The target is an acyl-CoA N-acyltransferase from Sordariomycetes.

Target sequence: MITDGLATAFQSKRLTFRALEDNEADRDFLFTQIENDPVSTALANPAMVVPRSSKSAQALVSELAKSTLAVIVCLTPEAAAPRDVPPQGTALPSMPAPPTPPPSTPTPTSALTPIGFMFLGWGGTPPDRAQHRCTELGLQLVAAFQGQGYGAEAVDWGVDWAFRFGGLHRVTIKTVGYNARAQHLYARLGFVEEGRSREAHWHDRKWYDVVSYGMLEGEWAKLRGLEE

Starting nanobody, numbered sequentially along the chain: EVQLLESGGGEVQPGGSLRLSCAASGFSISGVGISWYRQAPGKQREWVSVIDRGGTTYYAESVKGRFTISRDNAKNTLYLQMSSLRAEDTAVYYCTSMLATGKRRPGPKEYWGQGTLVTVKP

Backbone model:
Amino acid sequence: MITDGLATAFQSKRLTFRALEDNEADRDFLFTQIENDPVSTALANPAMVVPRSSKSAQALVSELAKSTLAVIVCLTPEAAAPRDVPPQGTALPSMPAPPTPPPSTPTPTSALTPIGFMFLGWGGTPPDRAQHRCTELGLQLVAAFQGQGYGAEAVDWGVDWAFRFGGLHRVTIKTVGYNARAQHLYARLGFVEEGRSREAHWHDRKWYDVVSYGMLEGEWAKLRGLEE
Amino acid sequence: EVQLLESGGGEVQPGGSLRLSCAASGFSISGVGISWYRQAPGKQREWVSVIDRGGTTYYAESVKGRFTISRDNAKNTLYLQMSSLRAEDTAVYYCTSMLATGKRRPGPKEYWGQGTLVTVKP
């Protein structure tokens, strides 16, 4: 049946991927936890590290809304359960840390905990280049949720979406040369380094390369056991 | 069944060399990125090196220039050539990969070997 597996199409093991909404809650999340976090910005975003005004969050939502895909990355309610405290950094992912409210409050029904955002095709694909069927994937997680395997889980879902439903041939992702964790992650997920733009990123008085990765639909199919 | 089996650990003098192997079964190492991690006594596991699907290699700063990751696709085996070993390289070394296990399980699953001990004598 063509419907096999579709009931969970917007979920992974620990995450739910929901549409970005142009509302106060999503703007506030992006403003306070994403755009005004200089640590995650330096790791995930080419933008200058500056204090951002609330107008910046409106502009971000507007650009994300044009994307081929734009989602808020959320913990499932099951992943928000009580936790072990995992090691941070490049260590093995363990059980996630739920940011849920204290038990003495009424348990929110259907509430999802946002932990980041992900997009494919920032600002949309120009119509006269649509035949290439290639987009760039971008991801930024709230700092508290980094180092727990959520980045790998989100990128893997985004790649699956791209090739299963997005009709794409090629997905790219970039990171900065000082972001060893992202380079390690993309290599583990089966991306191939395609090149380096020498000294394309300036940060804190030094130049760094921008490292580009790609995955082709045929490579993805092999990784999933679909063609072998 | 996915399995990773490390070998080649042992005792070595400072400045010495050792080659670790990781035999993989149940999947092809040529189709994935595959990594070495290590865990010293009383410390958290730390990343050492990765080789991506295209053969590009990456290293932690603490081992750059001394360690070389490679693989033999015909033997489905990952290697770590370690040279200029120091006391701080003493650890249990693990190979690991993240795989999507079949088309009905979105999201990666981590697979780890049992580890092989490297001891650099003082």
């Amino acid at each position: 049946m063509i419907t096999d597996g579709l009931a969970t199409a917007f979920q992974s093991k620990r995450l739910t991927f929901r549409a970005l909404e142009d509302n106060e809650a999503d703007r506030d999340f992006l403003f306070t936890q994403i755009e005004n976090d200089p640590v995650s910005t330096a790791l995930a975003n080419p933008a200058m590290v500056v204090p951002r005004s609330s107008k910046s969050a409106q502009a971000l939502v507007s650009e994300l809304a044009k994307s081929t895909l734009a989602v808020i990355v959320c913990l499932t309610p099951e992943a928000a359960a009580p936790r072990d405290v995992p090691p941070q950094g490049t260590a093995l992912p363990s059980m996630p840390a739920p940011p849920t409210p204290p038990p003495s409050t009424p348990t929110p029904t259907s509430a999802l905990t946002p932990i980041g955002f992900m997009f494919l095709g920032w600002g949309g694909t120009p119509p006269d280049r649509a035949q290439h069927r290639c987009t760039e994937l971008g991801l930024q997680l709230v700092a508290a949720f980094q180092g727990q395997g959520y980045g790998a889980e989100a990128v893997d879902w985004g790649v699956d979406w791209a090739f299963r439903f997005g009709g794409l041939h090629r997905v790219t992702i970039k990171t900065v040369g000082y972001n060893a964790r992202a380079q390690h992650l993309y290599a583990r997920l089966g991306f191939v380094e395609e090149g380096r733009s020498r000294e394309a990123h300036w940060h804190d008085r030094k130049w760094y390369d921008v490292v580009s990765y790609g995955m082709l639909e045929g490579e993805w199919a092999k990784l999933r056991g679909l063609e072998e | 069944e996915v399995q990773l089996l490390e070998s080649g650990g042992g005792e070595v003098q400072p400045g010495g060399s050792l080659r670790l192997s990781c035999a993989a079964s149940g999947f092809s190492i040529s189709g994935v990125g595959i990594s070495w991690y290590r865990q010293a006594p009383g410390k958290q596991r730390e990343w050492v090196s990765v080789i991506d699907r295209g053969g590009t290699t990456y290293y932690a700063e603490s081992v750059k220039g001394r360690f070389t990751i490679s693989r033999d696709n015909a033997k489905n085996t990952l290697y770590l050539q370690m040279s200029s070993l120091r006391a701080e390289d003493t650890a249990v070394y693990y190979c690991t990969s993240m795989l999507a296990t079949g088309k009905r399980r979105p999201g990666p699953k981590e697979y780890w070997g049992q580890g092989t001990l490297v001891t650099v004598k003082p």

All structures and binding effects described here were computed, not measured.

The first step paired Tyr58Ile with Met98Leu: predicted binding improved greatly over the starting design. In the binder's CDR2, Tyr58 had touched target Gln183, Ala187 and Tyr213 and hydrogen-bonded to Glu193 and Tyr213, whereas isoleucine kept only the Gln183 contact. In CDR3, Leu98 stayed against target Arg188 and exchanged Ala152 for Leu189, while framework Trp47 reached target Ala180. Compact hydrophobic side chains may have fitted better, though neither mutation could be credited alone. The double mutant became the incumbent.

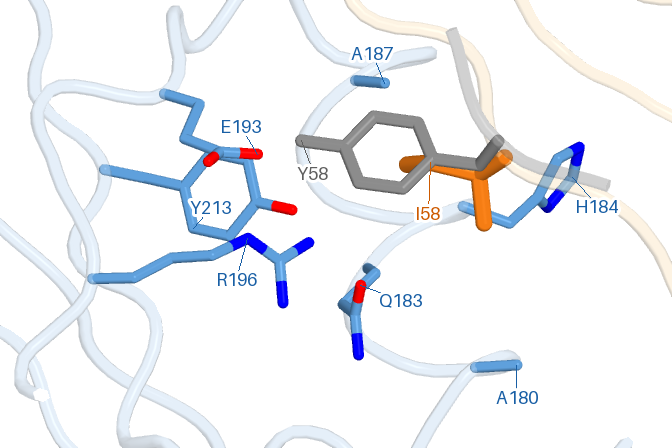
Tyr58Ile near target Gln183, Glu193 and Tyr213, with the old side chain gray, the new one orange and target residues blue. Each close-up shows one of several predicted models, with close polar atoms joined by dashes; the discussion ignores those that don't recur across predictions.

The next step tested Ser35Gly in CDR1. The verdict was a predicted loss. Serine had hydrogen-bonded to target His184, and glycine made no stable contact. New contacts from binder Tyr37 to target Arg188 and from binder Asp52 to the target Glu193 backbone apparently did not compensate, and the incumbent stayed.

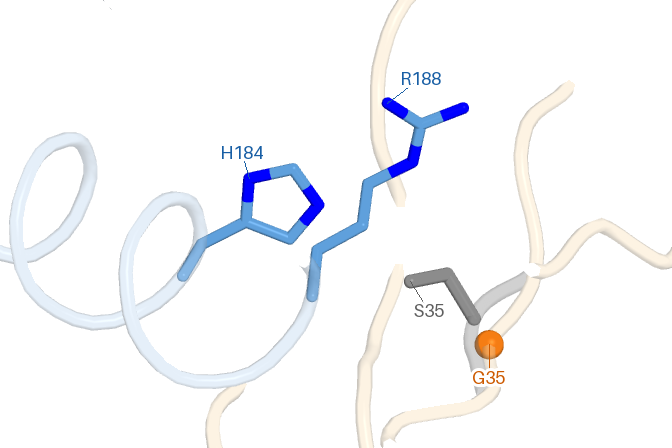
Ser35Gly beside target His184 and Arg188.

With Ser35Ile and Val50Phe together, the complex was predicted to weaken sharply. Ser35 had bonded to target His184, while Val50 in CDR2 lay against that histidine and Ala187. The variant could not be placed reliably on the target. Two larger side chains may have crowded the same histidine, and neither was kept.

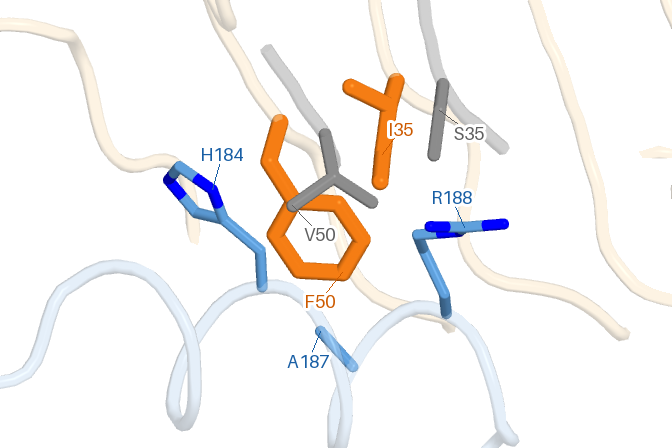
Ser35Ile and Val50Phe with target His184, Ala187 and Arg188.

Gly33Lys in CDR1 came with Tyr59Glu in CDR2: predicted binding fell far below the incumbent's. Gly33 had only grazed target Ala187 and Arg188, and Tyr59 had brushed target Ala180. No dependable binding geometry emerged. Lysine may have been too long, or too positive beside the arginine, but the glutamate could also have been responsible. Both were dropped.

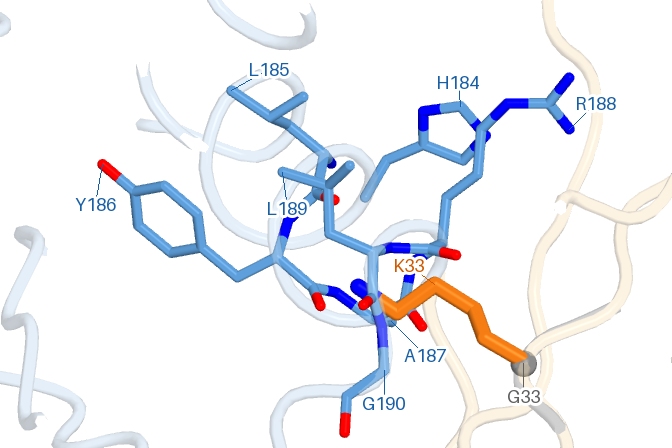
Gly33Lys, laid onto the earlier design's pose, near target His184, Ala187 and Arg188.

Pro108Leu in CDR3 was assessed next. The verdict was a large predicted gain. Proline had rested against target Asp156 and Arg224; leucine kept Asp156 and reached Ala152 instead of Arg224. Nearby, binder Lys103 met target Gly225 and the backbone of binder Arg105 bonded to target Arg224. Binder Asp52 also gained a bond to the target Glu193 backbone. Leucine plausibly covered the helix surface better while freeing the loop from proline's constraint. This variant became the incumbent.

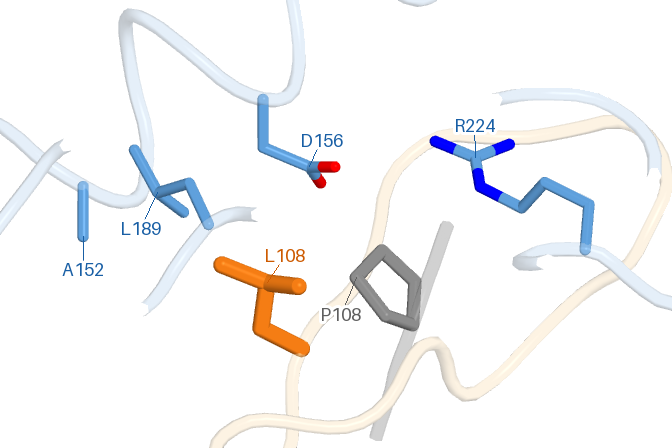
Pro108Leu among target Ala152, Asp156, Leu189 and Arg224.

Owing to Ala100Ser in CDR3, the modelled complex weakened. Serine preserved alanine's contact with target Arg224 and added a hydrogen bond to its backbone. However, binder Lys103 left target Gly225, and the backbones of binder Arg104 and Arg105 lost their bonds to target Arg164 and Arg224. The new bond seemed to cost the neighbouring loop its grip, so alanine remained.

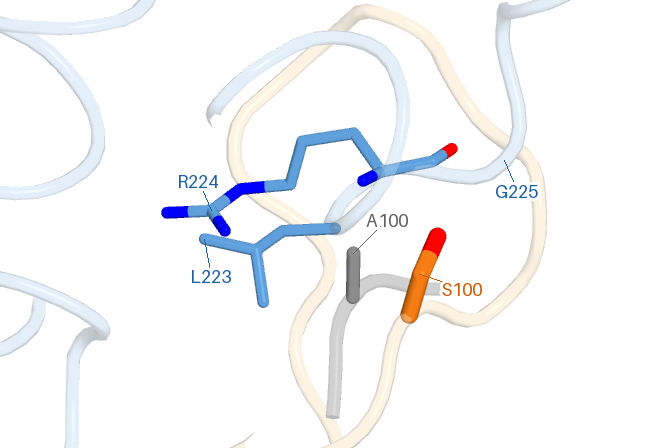
Ala100Ser beside target Leu223, Arg224 and Gly225.

Lys103Leu and Arg104Tyr followed in CDR3: predicted binding deteriorated greatly versus the incumbent. Lysine had lain along target Gly225 and Leu226, but leucine only skimmed Arg224. Tyr104 leaned on target Arg164 and Leu226 without the former backbone bond to Arg164, and binder Leu108 lost target Ala152. The aromatic contacts apparently could not replace what was lost, and the pair was set aside.

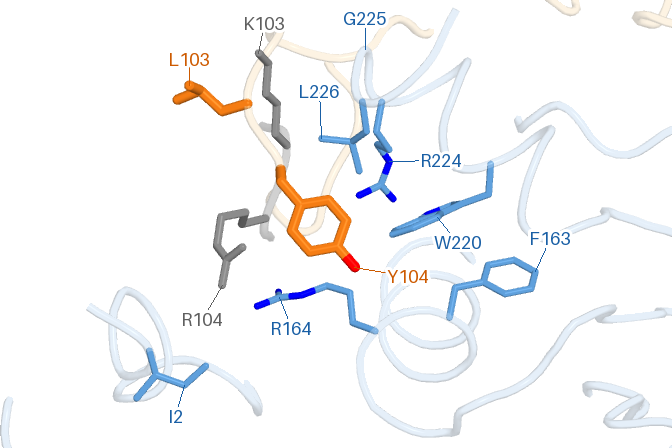
Lys103Leu and Arg104Tyr near target Arg164, Arg224, Gly225 and Leu226.

Another step examined Ser35Glu. The verdict was a large predicted loss. Glutamate still hydrogen-bonded to target His184 and added a salt bridge with Arg188. Yet framework Tyr37 and Trp47 lost target His184 and Ala180, respectively, and binder Arg53 lost its salt bridge to target Glu219. Fitting a longer, charged side chain here probably disturbed the wider interface. Serine was retained.

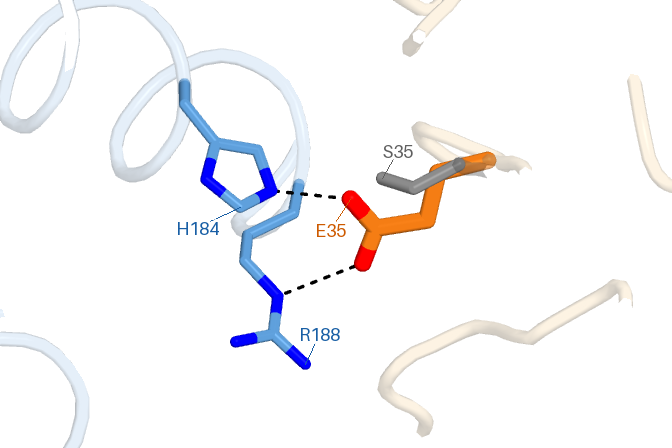
Ser35Glu with target His184 and Arg188.

Owing to Ser97Asp in CDR3, the complex was predicted to become much weaker. Serine had made only glancing contact with target Arg188. Aspartate formed no lasting contact, despite that nearby positive charge, and the binder shifted. The backbone bond from binder Arg105 to target Arg224 disappeared, as did the contact of binder Pro106 with target Asp156. An unpaired charge may have unsettled the loop, and the incumbent stood.

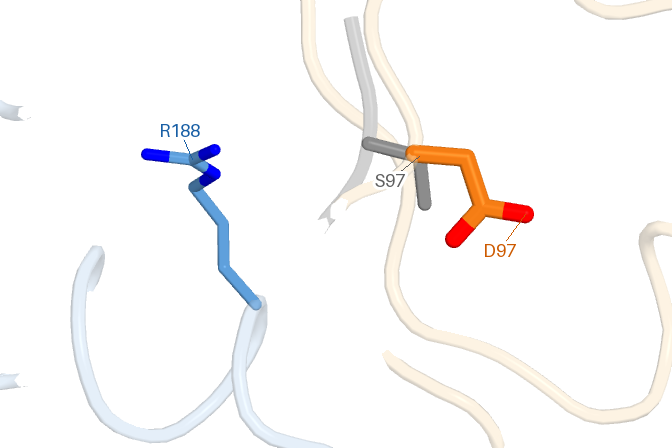
Ser97Asp near target Arg188.

Lys103Val was tried alone: predicted binding declined relative to the incumbent. Valine held target Leu226 but not Gly225, and binder Arg105 again lost its backbone bond to target Arg224. Together with the earlier leucine variant, this suggested that lysine's long, flexible chain suited the site better than a branched hydrophobic one. Lysine stayed.

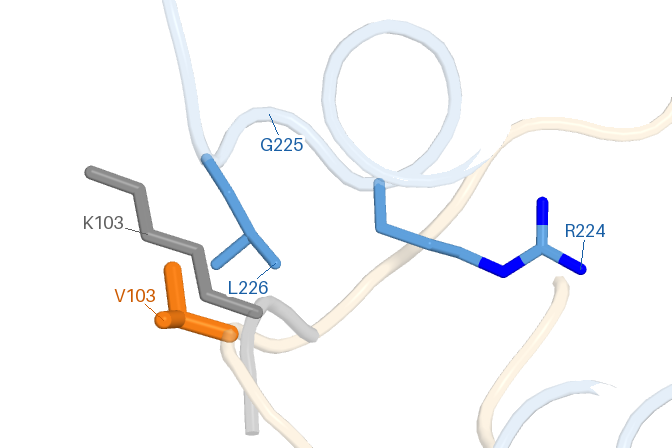
Lys103Val beside target Arg224, Gly225 and Leu226.

Leu98Asp was evaluated next. The verdict was a predicted loss. Leucine's packing against target Arg188 became a salt bridge, and binder Thr96 gained packing there too. But binder Glu110 lost its own salt bridge to that arginine, and binder Leu108 left target Ala152. Aspartate seemed merely to replace an existing charge partner while giving up nonpolar surface, so leucine was kept.

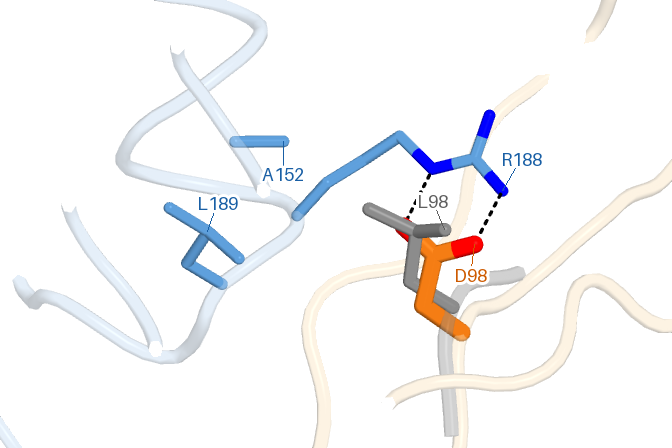
Leu98Asp among target Ala152, Arg188 and Leu189.

With Ala100Glu, the modelled complex weakened greatly. Glutamate touched target Arg224, as alanine had, but formed no salt bridge. Although binder Leu108 also reached that arginine, binder residues 103 to 105 lost the same contacts as with Ala100Ser. Both results suggested that this loop preferred a small, nonpolar residue at position 100, and the incumbent was unchanged.

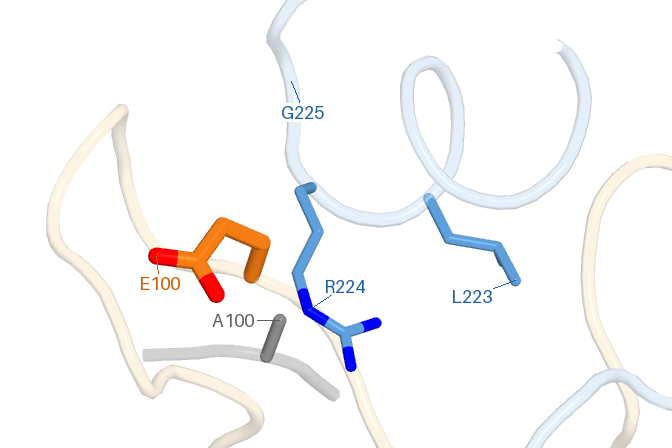
Ala100Glu with target Leu223, Arg224 and Gly225.

Then came Gly31Ile in CDR1: predicted binding improved over the incumbent. Glycine had scarcely reached target Leu223, whereas isoleucine settled against both Lys222 and Leu223. Binder Val32 also met that leucine, and binder Gly33 formed a backbone-to-backbone hydrogen bond with target Ala187. Binder Arg53 traded its salt bridge with target Glu219 for a bond to that residue's backbone. The added hydrophobic contact probably helped seat CDR1, and the mutation was carried forward.

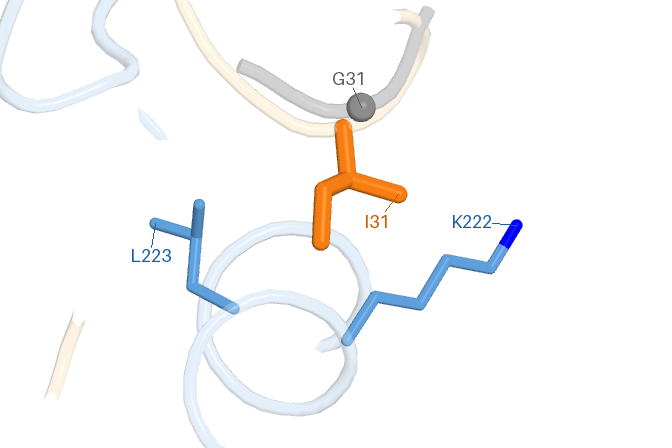
Gly31Ile beside target Lys222 and Leu223.

Ser35Asn and Leu108Met were assessed together. The verdict was a predicted loss. Asparagine maintained the bond to target His184 and added contact with Arg188, while methionine kept target Asp156 but lost Ala152. Binder Thr96 no longer bonded to target Arg188, and binder Ile31 lost target Leu223. Either mutation could have caused the decline, and neither was adopted.

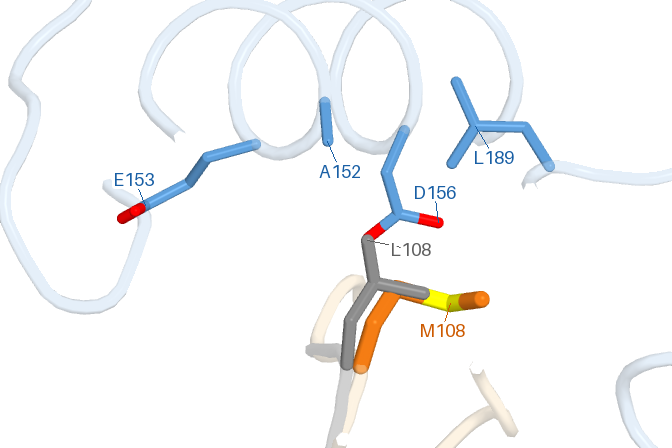
Leu108Met near target Ala152, Glu153, Asp156 and Leu189.

Owing to Gly33Tyr and Arg104Lys combined, the complex was predicted to weaken severely. Tyrosine bonded to target His184 and pressed against His184, Ala187 and Arg188, but glycine's backbone bond to Ala187 was gone. Lys104 lacked the backbone bond to target Arg164. The binder shifted, and its Ile31 and Val32 lost their hold on the helix bearing target Leu223. Bulk at position 33 may have displaced CDR1, although that effect was not isolated. The incumbent remained.

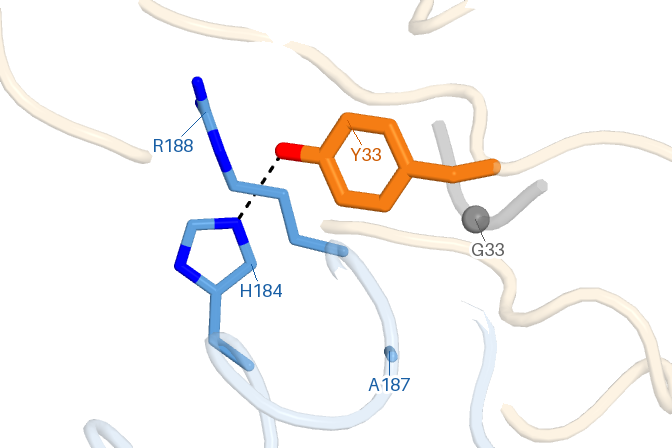
Gly33Tyr with target His184, Ala187 and Arg188.

Gly107Ile was introduced in CDR3: predicted binding deteriorated versus the incumbent. Glycine's backbone had hydrogen-bonded to target Asp156, whereas isoleucine found no consistent partner. Binder Ile31 lost target Leu223, and binder Arg105 lost its bond to target Arg224. Glycine may have allowed a backbone shape that a branched residue resisted, and it was retained.

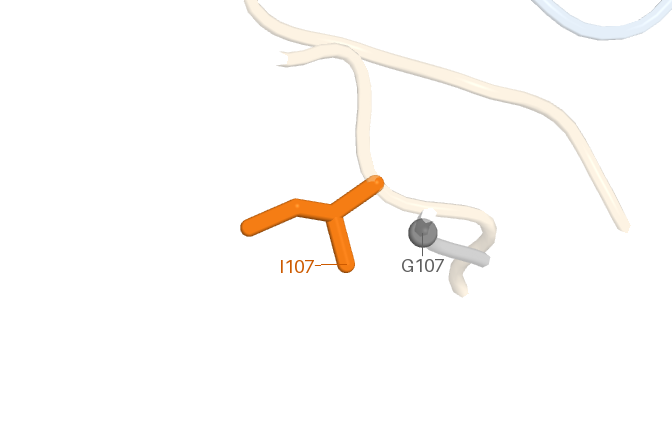
Gly107Ile, with the old binder laid onto the new pose and no target residue close enough to draw.

The best design overall carried Gly31Ile, Tyr58Ile, Met98Leu and Pro108Leu. It was predicted to bind far better than the start, and its interface was modelled with confidence.

Final sequence: EVQLLESGGGEVQPGGSLRLSCAASGFSISIVGISWYRQAPGKQREWVSVIDRGGTTIYAESVKGRFTISRDNAKNTLYLQMSSLRAEDTAVYYCTSLLATGKRRPGLKEYWGQGTLVTVKP

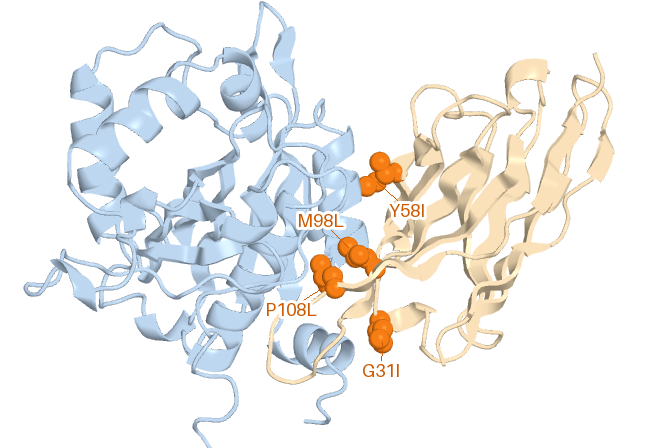
The whole final complex, with the target pale blue, the binder pale orange and side chains that differ from the start as orange spheres.

The predictions favored a binder that gripped the target helix carrying Gln183, His184, Ala187 and Arg188. Binder Ser35 supplied a small hydrogen-bonding group to the histidine, with Tyr37, Trp47 and Val50 packed around it, while binder Thr96 and Glu110 gave the arginine polar and acidic partners. In CDR2, Asp52 and Arg53 extended the interface to target Glu193 and Glu219. Branched hydrophobic side chains were preferred at binder position 31, against target Lys222 and Leu223, at 108, against target Ala152 and Asp156, and jointly at 58 and 98.

The predictions also favored keeping the binder's Gly33, Gly107, small Ala100 and long Lys103, along with the CDR3 backbone bonds to target Asp156, Arg164 and Arg224. They disfavored acidic residues at binder positions 35, 97, 98 and 100, and variants with extra bulk at 33, 35 or 50. A new hydrogen bond or salt bridge brought no predicted benefit when the surrounding contacts gave way.